Replacements in a minibinder against a VOC family protein

The target is a VOC family protein from Alphaproteobacteria.

Target sequence: MGHMDGGRDSAPIGDNSIRWPSARITHIGLNVSDLARSVAFYRDALGMKVMKSAEGRFATVSFGYQHHDIALIPAARDSKANAPMAVGMNHFAVEVRDYEEFVRYYGRLSDAKVEIERVIDHRTGMGIYFKDPDGNSLEVWCENLPNMAAAIAFGTTMSEEFEENHIGYPVDGDQLYRDYQALKAGQAIGDSRGLDLLE

Starting binder sequence: SEEEENARIIQLAIDAAAKSPEIKKLVDRAFKQYALGMQYIADFVGDGDEAKQQQKDVMKVLIKPLRKALKKYAAMQ

In silico complex, binder last:
Amino acid sequence: MGHMDGGRDSAPIGDNSIRWPSARITHIGLNVSDLARSVAFYRDALGMKVMKSAEGRFATVSFGYQHHDIALIPAARDSKANAPMAVGMNHFAVEVRDYEEFVRYYGRLSDAKVEIERVIDHRTGMGIYFKDPDGNSLEVWCENLPNMAAAIAFGTTMSEEFEENHIGYPVDGDQLYRDYQALKAGQAIGDSRGLDLLE
Amino acid sequence: SEEEENARIIQLAIDAAAKSPEIKKLVDRAFKQYALGMQYIADFVGDGDEAKQQQKDVMKVLIKPLRKALKKYAAMQ
Repeated sequence: MGHMDGGRDSAPIGDNSIRWPSARITHIGLNVSDLARSVAFYRDALGMKVMKSAEGRFATVSFGYQHHDIALIPAARDSKANAPMAVGMNHFAVEVRDYEEFVRYYGRLSDAKVEIERVIDHRTGMGIYFKDPDGNSLEVWCENLPNMAAAIAFGTTMSEEFEENHIGYPVDGDQLYRDYQALKAGQAIGDSRGLDLLE
Repeated sequence: SEEEENARIIQLAIDAAAKSPEIKKLVDRAFKQYALGMQYIADFVGDGDEAKQQQKDVMKVLIKPLRKALKKYAAMQ
């Protein structure tokens, strides 16, 4: 309450007038080795729309929430991709709205022949891990809990379950692909992931 | 009611934690988790209908581990 109304008497905030929620990450820029290849990947494998394209100079792509989620810019001619685990960006994640979209993204990546490195149930959410054409690590994320407060309260680093297992549990990709096929055929699929966590 | 049952479970868990250091550890962890969720609501969600709904879900994050702690306490008796 107090942070949102600016009347908090105990917060040691200089002359800062920021009110929460105040900001979010909105877009990223990627230096890419082959602009056309990267545009094709984000358009076809991730289902993004090309919003702007300046031949050879840059392109922007979006999931539909804003003017662009990713800007793709040709890298300098002599540049090299960072070594694995080098200082820099470890990965970025995109969130899908629900489990049906998570399953659809799994199927789309599979149909596009993207190598899916792993699918993990982290309990608070599920992640599909893969790479783009330049080796940037990506994650497609789906929340398992009904809201962010419950997810934060459940918290993987503080729950007894996740003290023993910080990674989570592998998910059966073959089952995800069968569920994707069912969705394409107009059939319902089950989704009981989050109910056990709160019951 | 669910509210009355939750209050009962909380009181039983507090009482059990007072009698067993092992149970206290579990109960303290559950309340810490609860406090984090409630703080998030206070900081970012506010006090309207959405906040009330989220508070109910955060209560479930507290109650489930408290029930487990009480089962463990009963087995120790």

All structures and binding effects described here are computed predictions, not experimental observations.

What happens with Ala42Phe + Phe44Tyr, in the binder's second helix?

Prediction: The pair is predicted to impair binding. Phe44 rests against the target's loop residue Trp20, whereas tyrosine only grazes Trp20 and Pro21, perhaps because its hydroxyl suits this nonpolar contact poorly. Binder position 42 makes no lasting contact either way. The starting design remains the incumbent, the best so far.

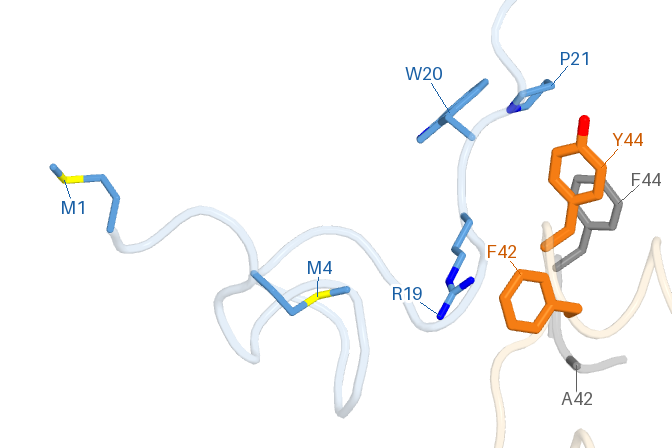
Phe44Tyr + Ala42Phe near target Arg19, Trp20 and Pro21, with old side chains gray, new ones orange and target residues blue. Each close-up shows one of several predicted models, with close polar atoms joined by dashes; the description keeps to bonds found in a majority of the models.

How does Gly37Pro + Ile41Val, in the same helix, fare?

Prediction: Predicted affinity falls steeply. In the incumbent, Gly37 skims the target helix at Ala149 and Ala153, and Ile41 leans on Ala149. The candidate cannot be placed reliably, so its contacts are unknown. Proline may distort the binder helix, and valine shortens a contacting side chain.

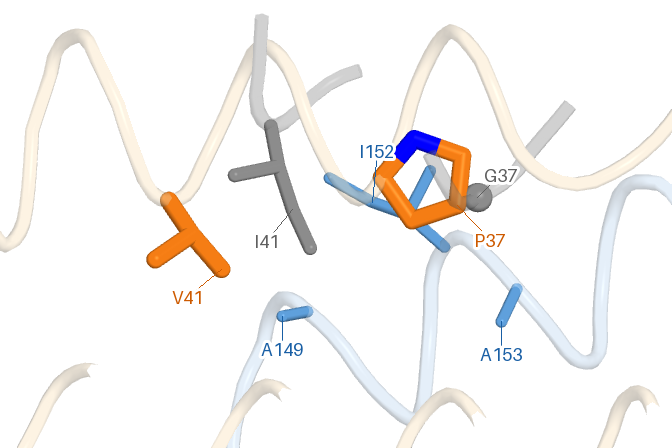
Gly37Pro + Ile41Val beside target Ala149, Ile152 and Ala153.

What about Gln33Gly + Ala42Lys, also in the second helix?

Prediction: This candidate is predicted to improve binding. Gln33 hydrogen-bonds to the backbone of target Ala153 and Phe154 and touches Met158; glycine only brushes Ala153, Thr156 and Thr157. The binder shifts and its Lys32 reaches target Thr156, suggesting that removing the side chain lets the helices fit together better. Lys42 has no steady contact, though its contribution is not isolated. Both replacements enter the incumbent.

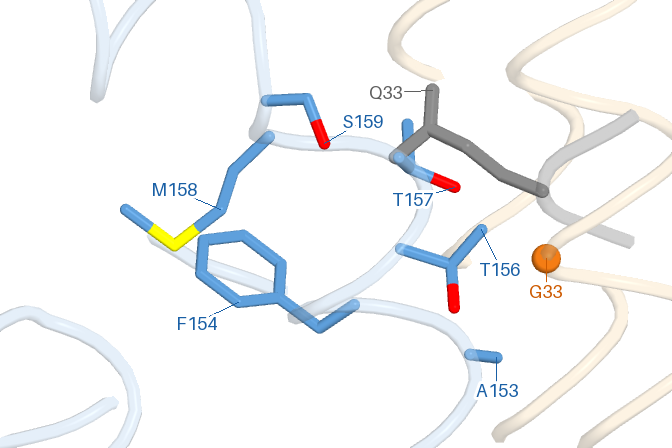
Gln33Gly with target Ala153, Phe154, Thr156, Thr157 and Met158.

What follows from Ala30Leu + Asp43Trp, toward opposite ends of that helix?

Prediction: The combination is predicted to be very harmful. Leucine firms up alanine's faint contact with target Thr157, but tryptophan loses most of aspartate's contact with target Trp20, and the binder moves. The large ring may be hard to accommodate beside that loop.

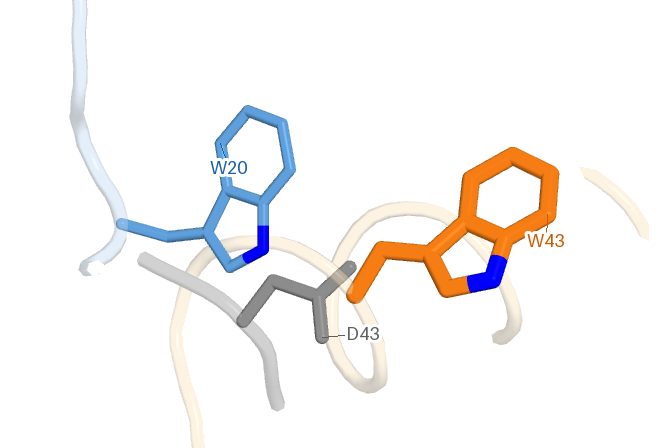
Asp43Trp next to target Trp20.

How does Ala30Tyr + Tyr40Leu compare with the incumbent?

Prediction: Predicted affinity falls sharply. Tyr40 covers target Met148, Ala149 and Ile152, while leucine just reaches Ile152, so this nonpolar patch may need the broad ring. Tyr30 loses alanine's light contact with target Thr157, and the repositioned binder's Leu36 leaves target Thr156.

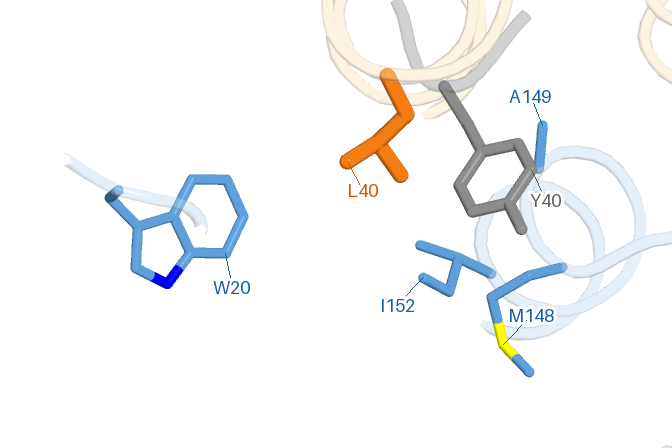
Tyr40Leu with target Trp20, Met148, Ala149 and Ile152.

What does Arg29Tyr + Gln39Lys do in the second helix?

Prediction: It is predicted to impair binding. Arg29 lies along target Thr157, Ser159 and Glu160, forming a salt bridge with the last. Uncharged tyrosine keeps only a trace of the Thr157 contact. Lys39 also gives up glutamine's slight contact with target Ile18 and Trp20. Either loss could matter.

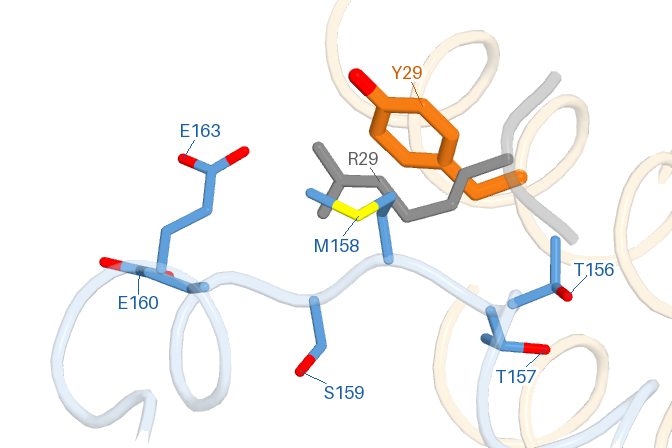
Arg29Tyr near target Thr157, Ser159 and Glu160.

What is the effect of Gly37Val + Phe44Ile?

Prediction: Predicted affinity falls a long way. Valine presses against target Ala149, Ile152 and Ala153, which glycine only skims, and isoleucine keeps phenylalanine's contact with target Trp20. The binder shifts, gaining contacts with target Arg19 and Trp20 while its Lys32 leaves Thr156. Despite the added contacts, branched valine may wedge the helices out of their preferred arrangement.

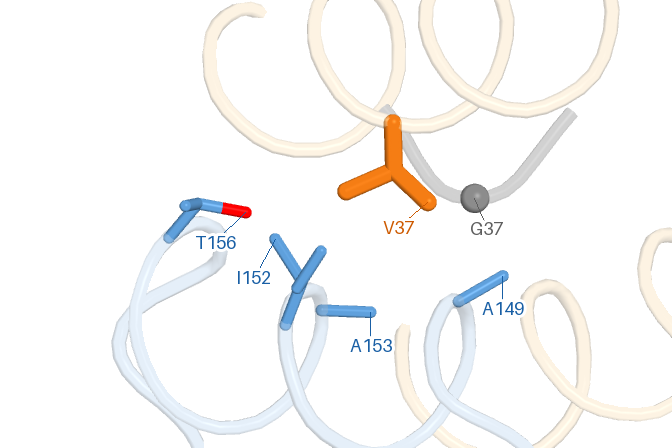
Gly37Val facing target Ala149, Ile152, Ala153 and Thr156.

And Ala30Leu + Leu36Ala?

Prediction: This pair is predicted to be harmless, with no clear gain. Leu30 again engages target Thr157, and Ala36 retains leucine's contact with Thr156. As the binder moves, its Lys25 and Arg29 gain salt bridges to target Glu160 and Glu161, while its Val61 leaves Ala150 and Ala153. These changes may cancel. The result also makes Asp43Trp the likelier problem in the earlier Ala30Leu pairing. The incumbent stays.

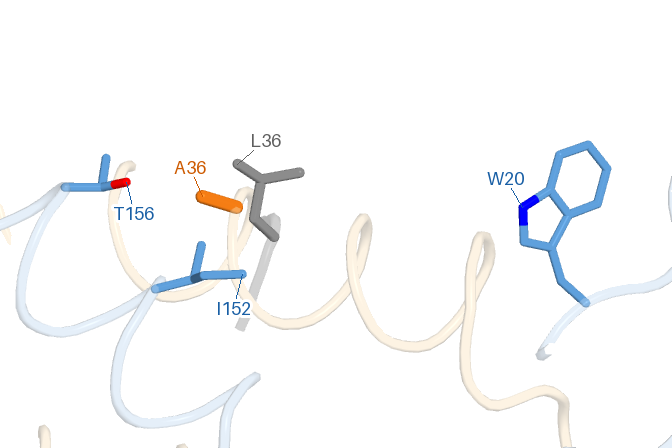
Leu36Ala with target Trp20, Ile152 and Thr156.

What comes of Arg29Gln + Asp57Glu, in the second and third helices?

Prediction: Together they are predicted to be harmful. Gln29 trades arginine's salt bridge to target Glu160 for hydrogen bonds to Ser159 and the Thr156 backbone. Glu57 touches target Pro146 but loses aspartate's hydrogen bond to Asn147, possibly because the extra carbon misplaces its carboxylate.

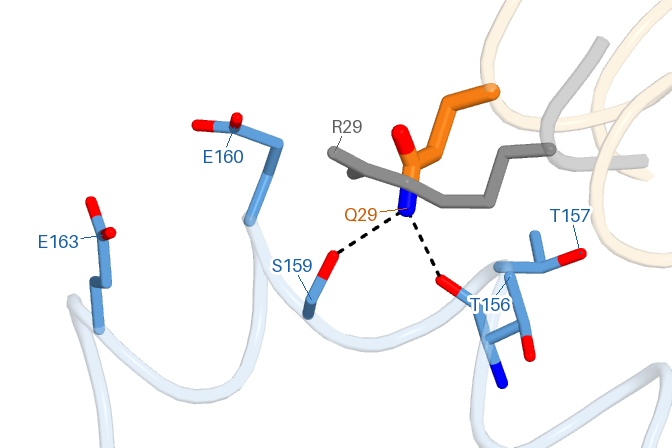
Arg29Gln near target Thr156, Ser159 and Glu160.

How does Lys64Ala + Pro65Phe, in the third helix, fare?

Prediction: Predicted affinity rises. Ala64 exchanges lysine's hydrogen bonds to the backbone of target Asp196 and Glu199 for contact with Leu198. Where Pro65 meets only target Thr157, phenylalanine nestles among Phe154, Thr157, Met158 and Phe162. The binder shifts, bringing its Leu26 against target Glu161 and Phe162. Burying a ring in this largely hydrophobic patch is a plausible cause, though neither replacement is tested alone. Both join the incumbent.

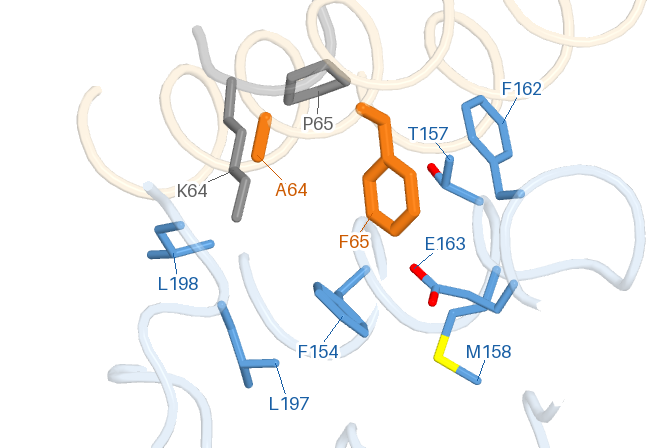
Pro65Phe + Lys64Ala with target Phe154, Thr157, Met158, Phe162 and Leu198.

What happens with Gly33Ala + Lys72Ala, in the second and third helices?

Prediction: The candidate is predicted to impair binding severely. Ala33 bears on target Ala153, Thr156 and Thr157 more than glycine does, yet binder Arg29, Lys32 and Phe44 each lose an interaction. Even a methyl group may crowd this spot. Ala72 also loses lysine's faint contact with target Glu161.

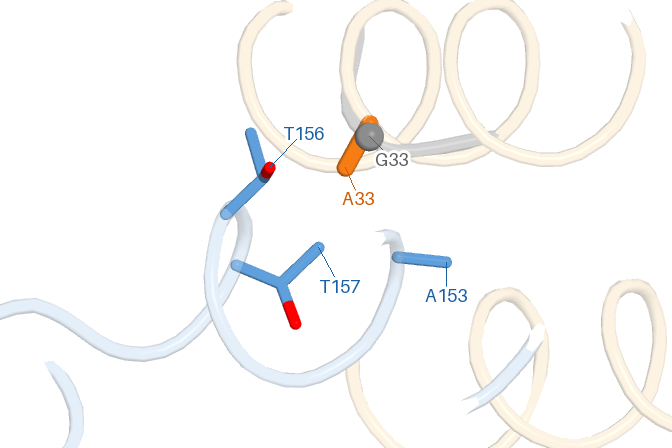
Gly33Ala at target Ala153, Thr156 and Thr157, with the old binder laid onto the new pose.

What about Arg29Tyr + Ala64Leu?

Prediction: Predicted affinity falls. The incumbent's Arg29 now hydrogen-bonds to the backbone of target Thr156, Thr157 and Met158; tyrosine makes none of these bonds and only brushes Thr157 and Ser159. Leu64 contacts target Phe154 instead of Leu198. Tyr29, shared with an earlier weaker candidate, is the likelier cause.

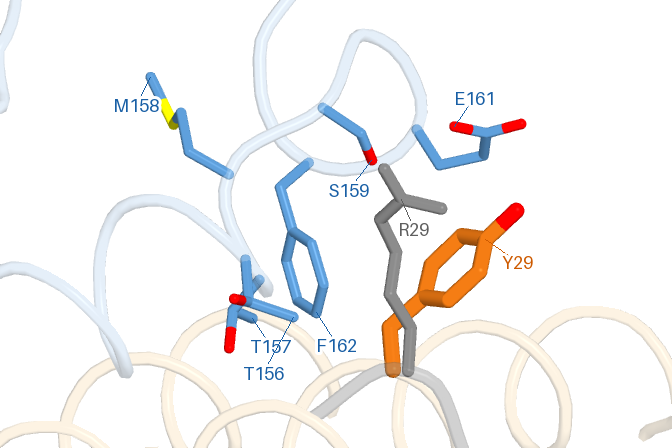
Arg29Tyr near target Thr156, Thr157, Met158 and Ser159.

What does Lys60Tyr + Val61Trp do in the third helix?

Prediction: It is predicted to be very harmful. Val61 fits among target Ala150, Ala153, Phe154 and Leu198. Tryptophan, probably too large for that niche, lies against Leu145 and Leu198 instead. Tyr60 loses lysine's slight contact with target Leu198, and binder Leu26, Arg29 and Phe44 also shed contacts.

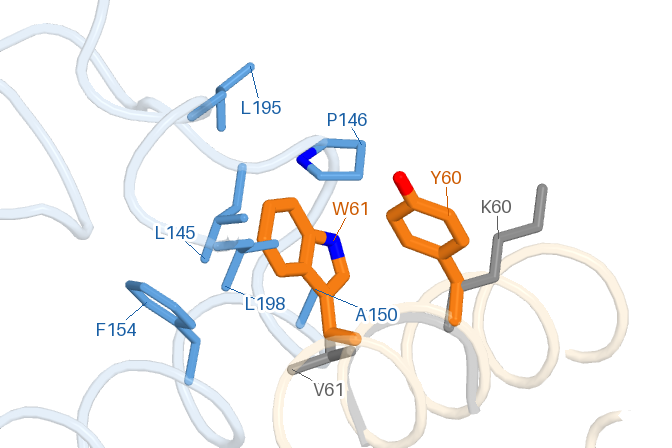
Val61Trp + Lys60Tyr near target Leu145, Ala150, Phe154 and Leu198, with the old binder laid onto the new pose.

How does Arg29Thr + Asp43Glu compare?

Prediction: Predicted affinity is essentially unchanged, and the incumbent stays. Thr29 keeps contact with target Thr157 without arginine's backbone hydrogen bonds, and Glu43, like aspartate, grazes target Arg19. Arginine thus appears dispensable; the contacts do not explain why losing its bonds costs so little here.

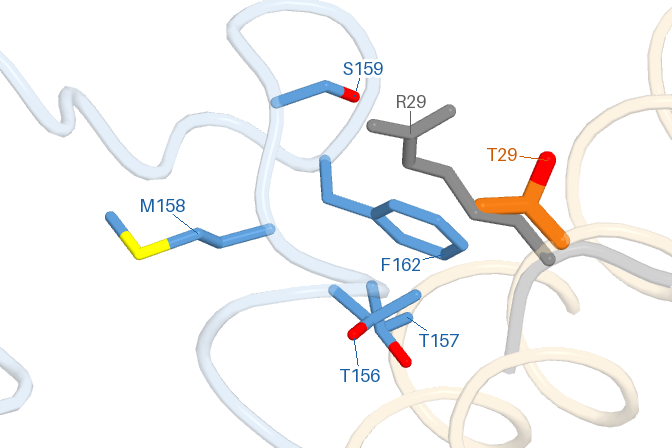
Arg29Thr with target Thr156, Thr157, Met158 and Ser159.

What is the effect of Asp43Glu + Val58Phe, in the second and third helices?

Prediction: Predicted affinity falls steeply. Val58 sits against target Ala149, while phenylalanine reaches Ala150, Ala153 and Met158. The binder shifts, and its Leu26 leaves target Glu161 and Phe162. Glu43 loses aspartate's faint contacts with target Ile18 and Arg19, but is tolerated in the previous candidate, so the bulk of Phe58 is the likelier cause.

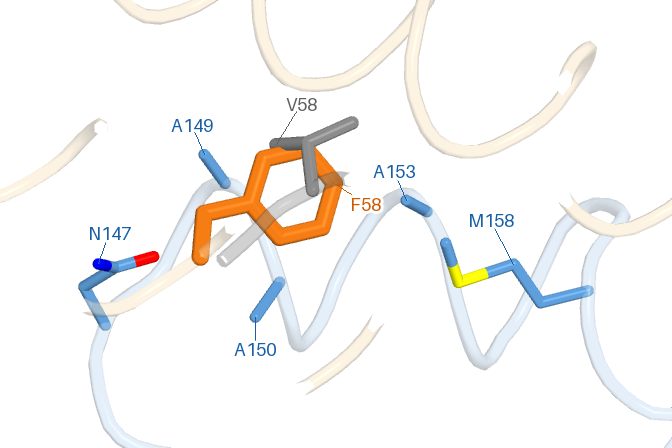
Val58Phe near target Ala149, Ala150, Ala153 and Met158.

The best design overall carries Gln33Gly + Ala42Lys + Lys64Ala + Pro65Phe. It has a confidently modelled interface and is predicted to bind far better than the start.

Final binder sequence: SEEEENARIIQLAIDAAAKSPEIKKLVDRAFKGYALGMQYIKDFVGDGDEAKQQQKDVMKVLIAFLRKALKKYAAMQ

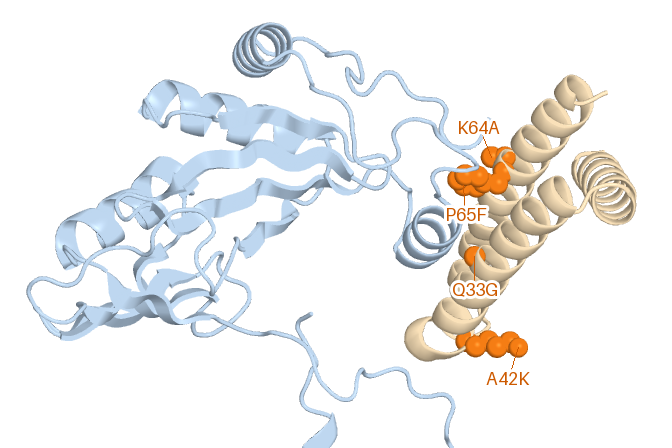
The final complex, with the target pale blue, the binder pale orange and side chains that differ from the start as orange spheres.

What does this target want from a binder?

As far as paired replacements can show, the predictions favor a close fit against the target helix from Met148 to Thr157, with glycine at binder positions 33 and 37 and compact valines at 58 and 61. They favor aromatic rings on the surrounding nonpolar patches: binder Tyr40 over target Met148, Ala149 and Ile152, binder Phe44 against target Trp20 and Pro21, and binder Phe65 among target Phe154, Met158 and Phe162. In the modelled interface, binder Leu26, Ile41 and Ala64 add packing, Asp57 hydrogen-bonds to target Asn147, and Lys68 pairs with target Glu163. Binder position 29 appears to accept arginine or threonine.

The predictions argue against adding side chains at binder positions 33 or 37, shrinking Tyr40, and placing tyrosine at 29 or large rings at 43, 58 or 61.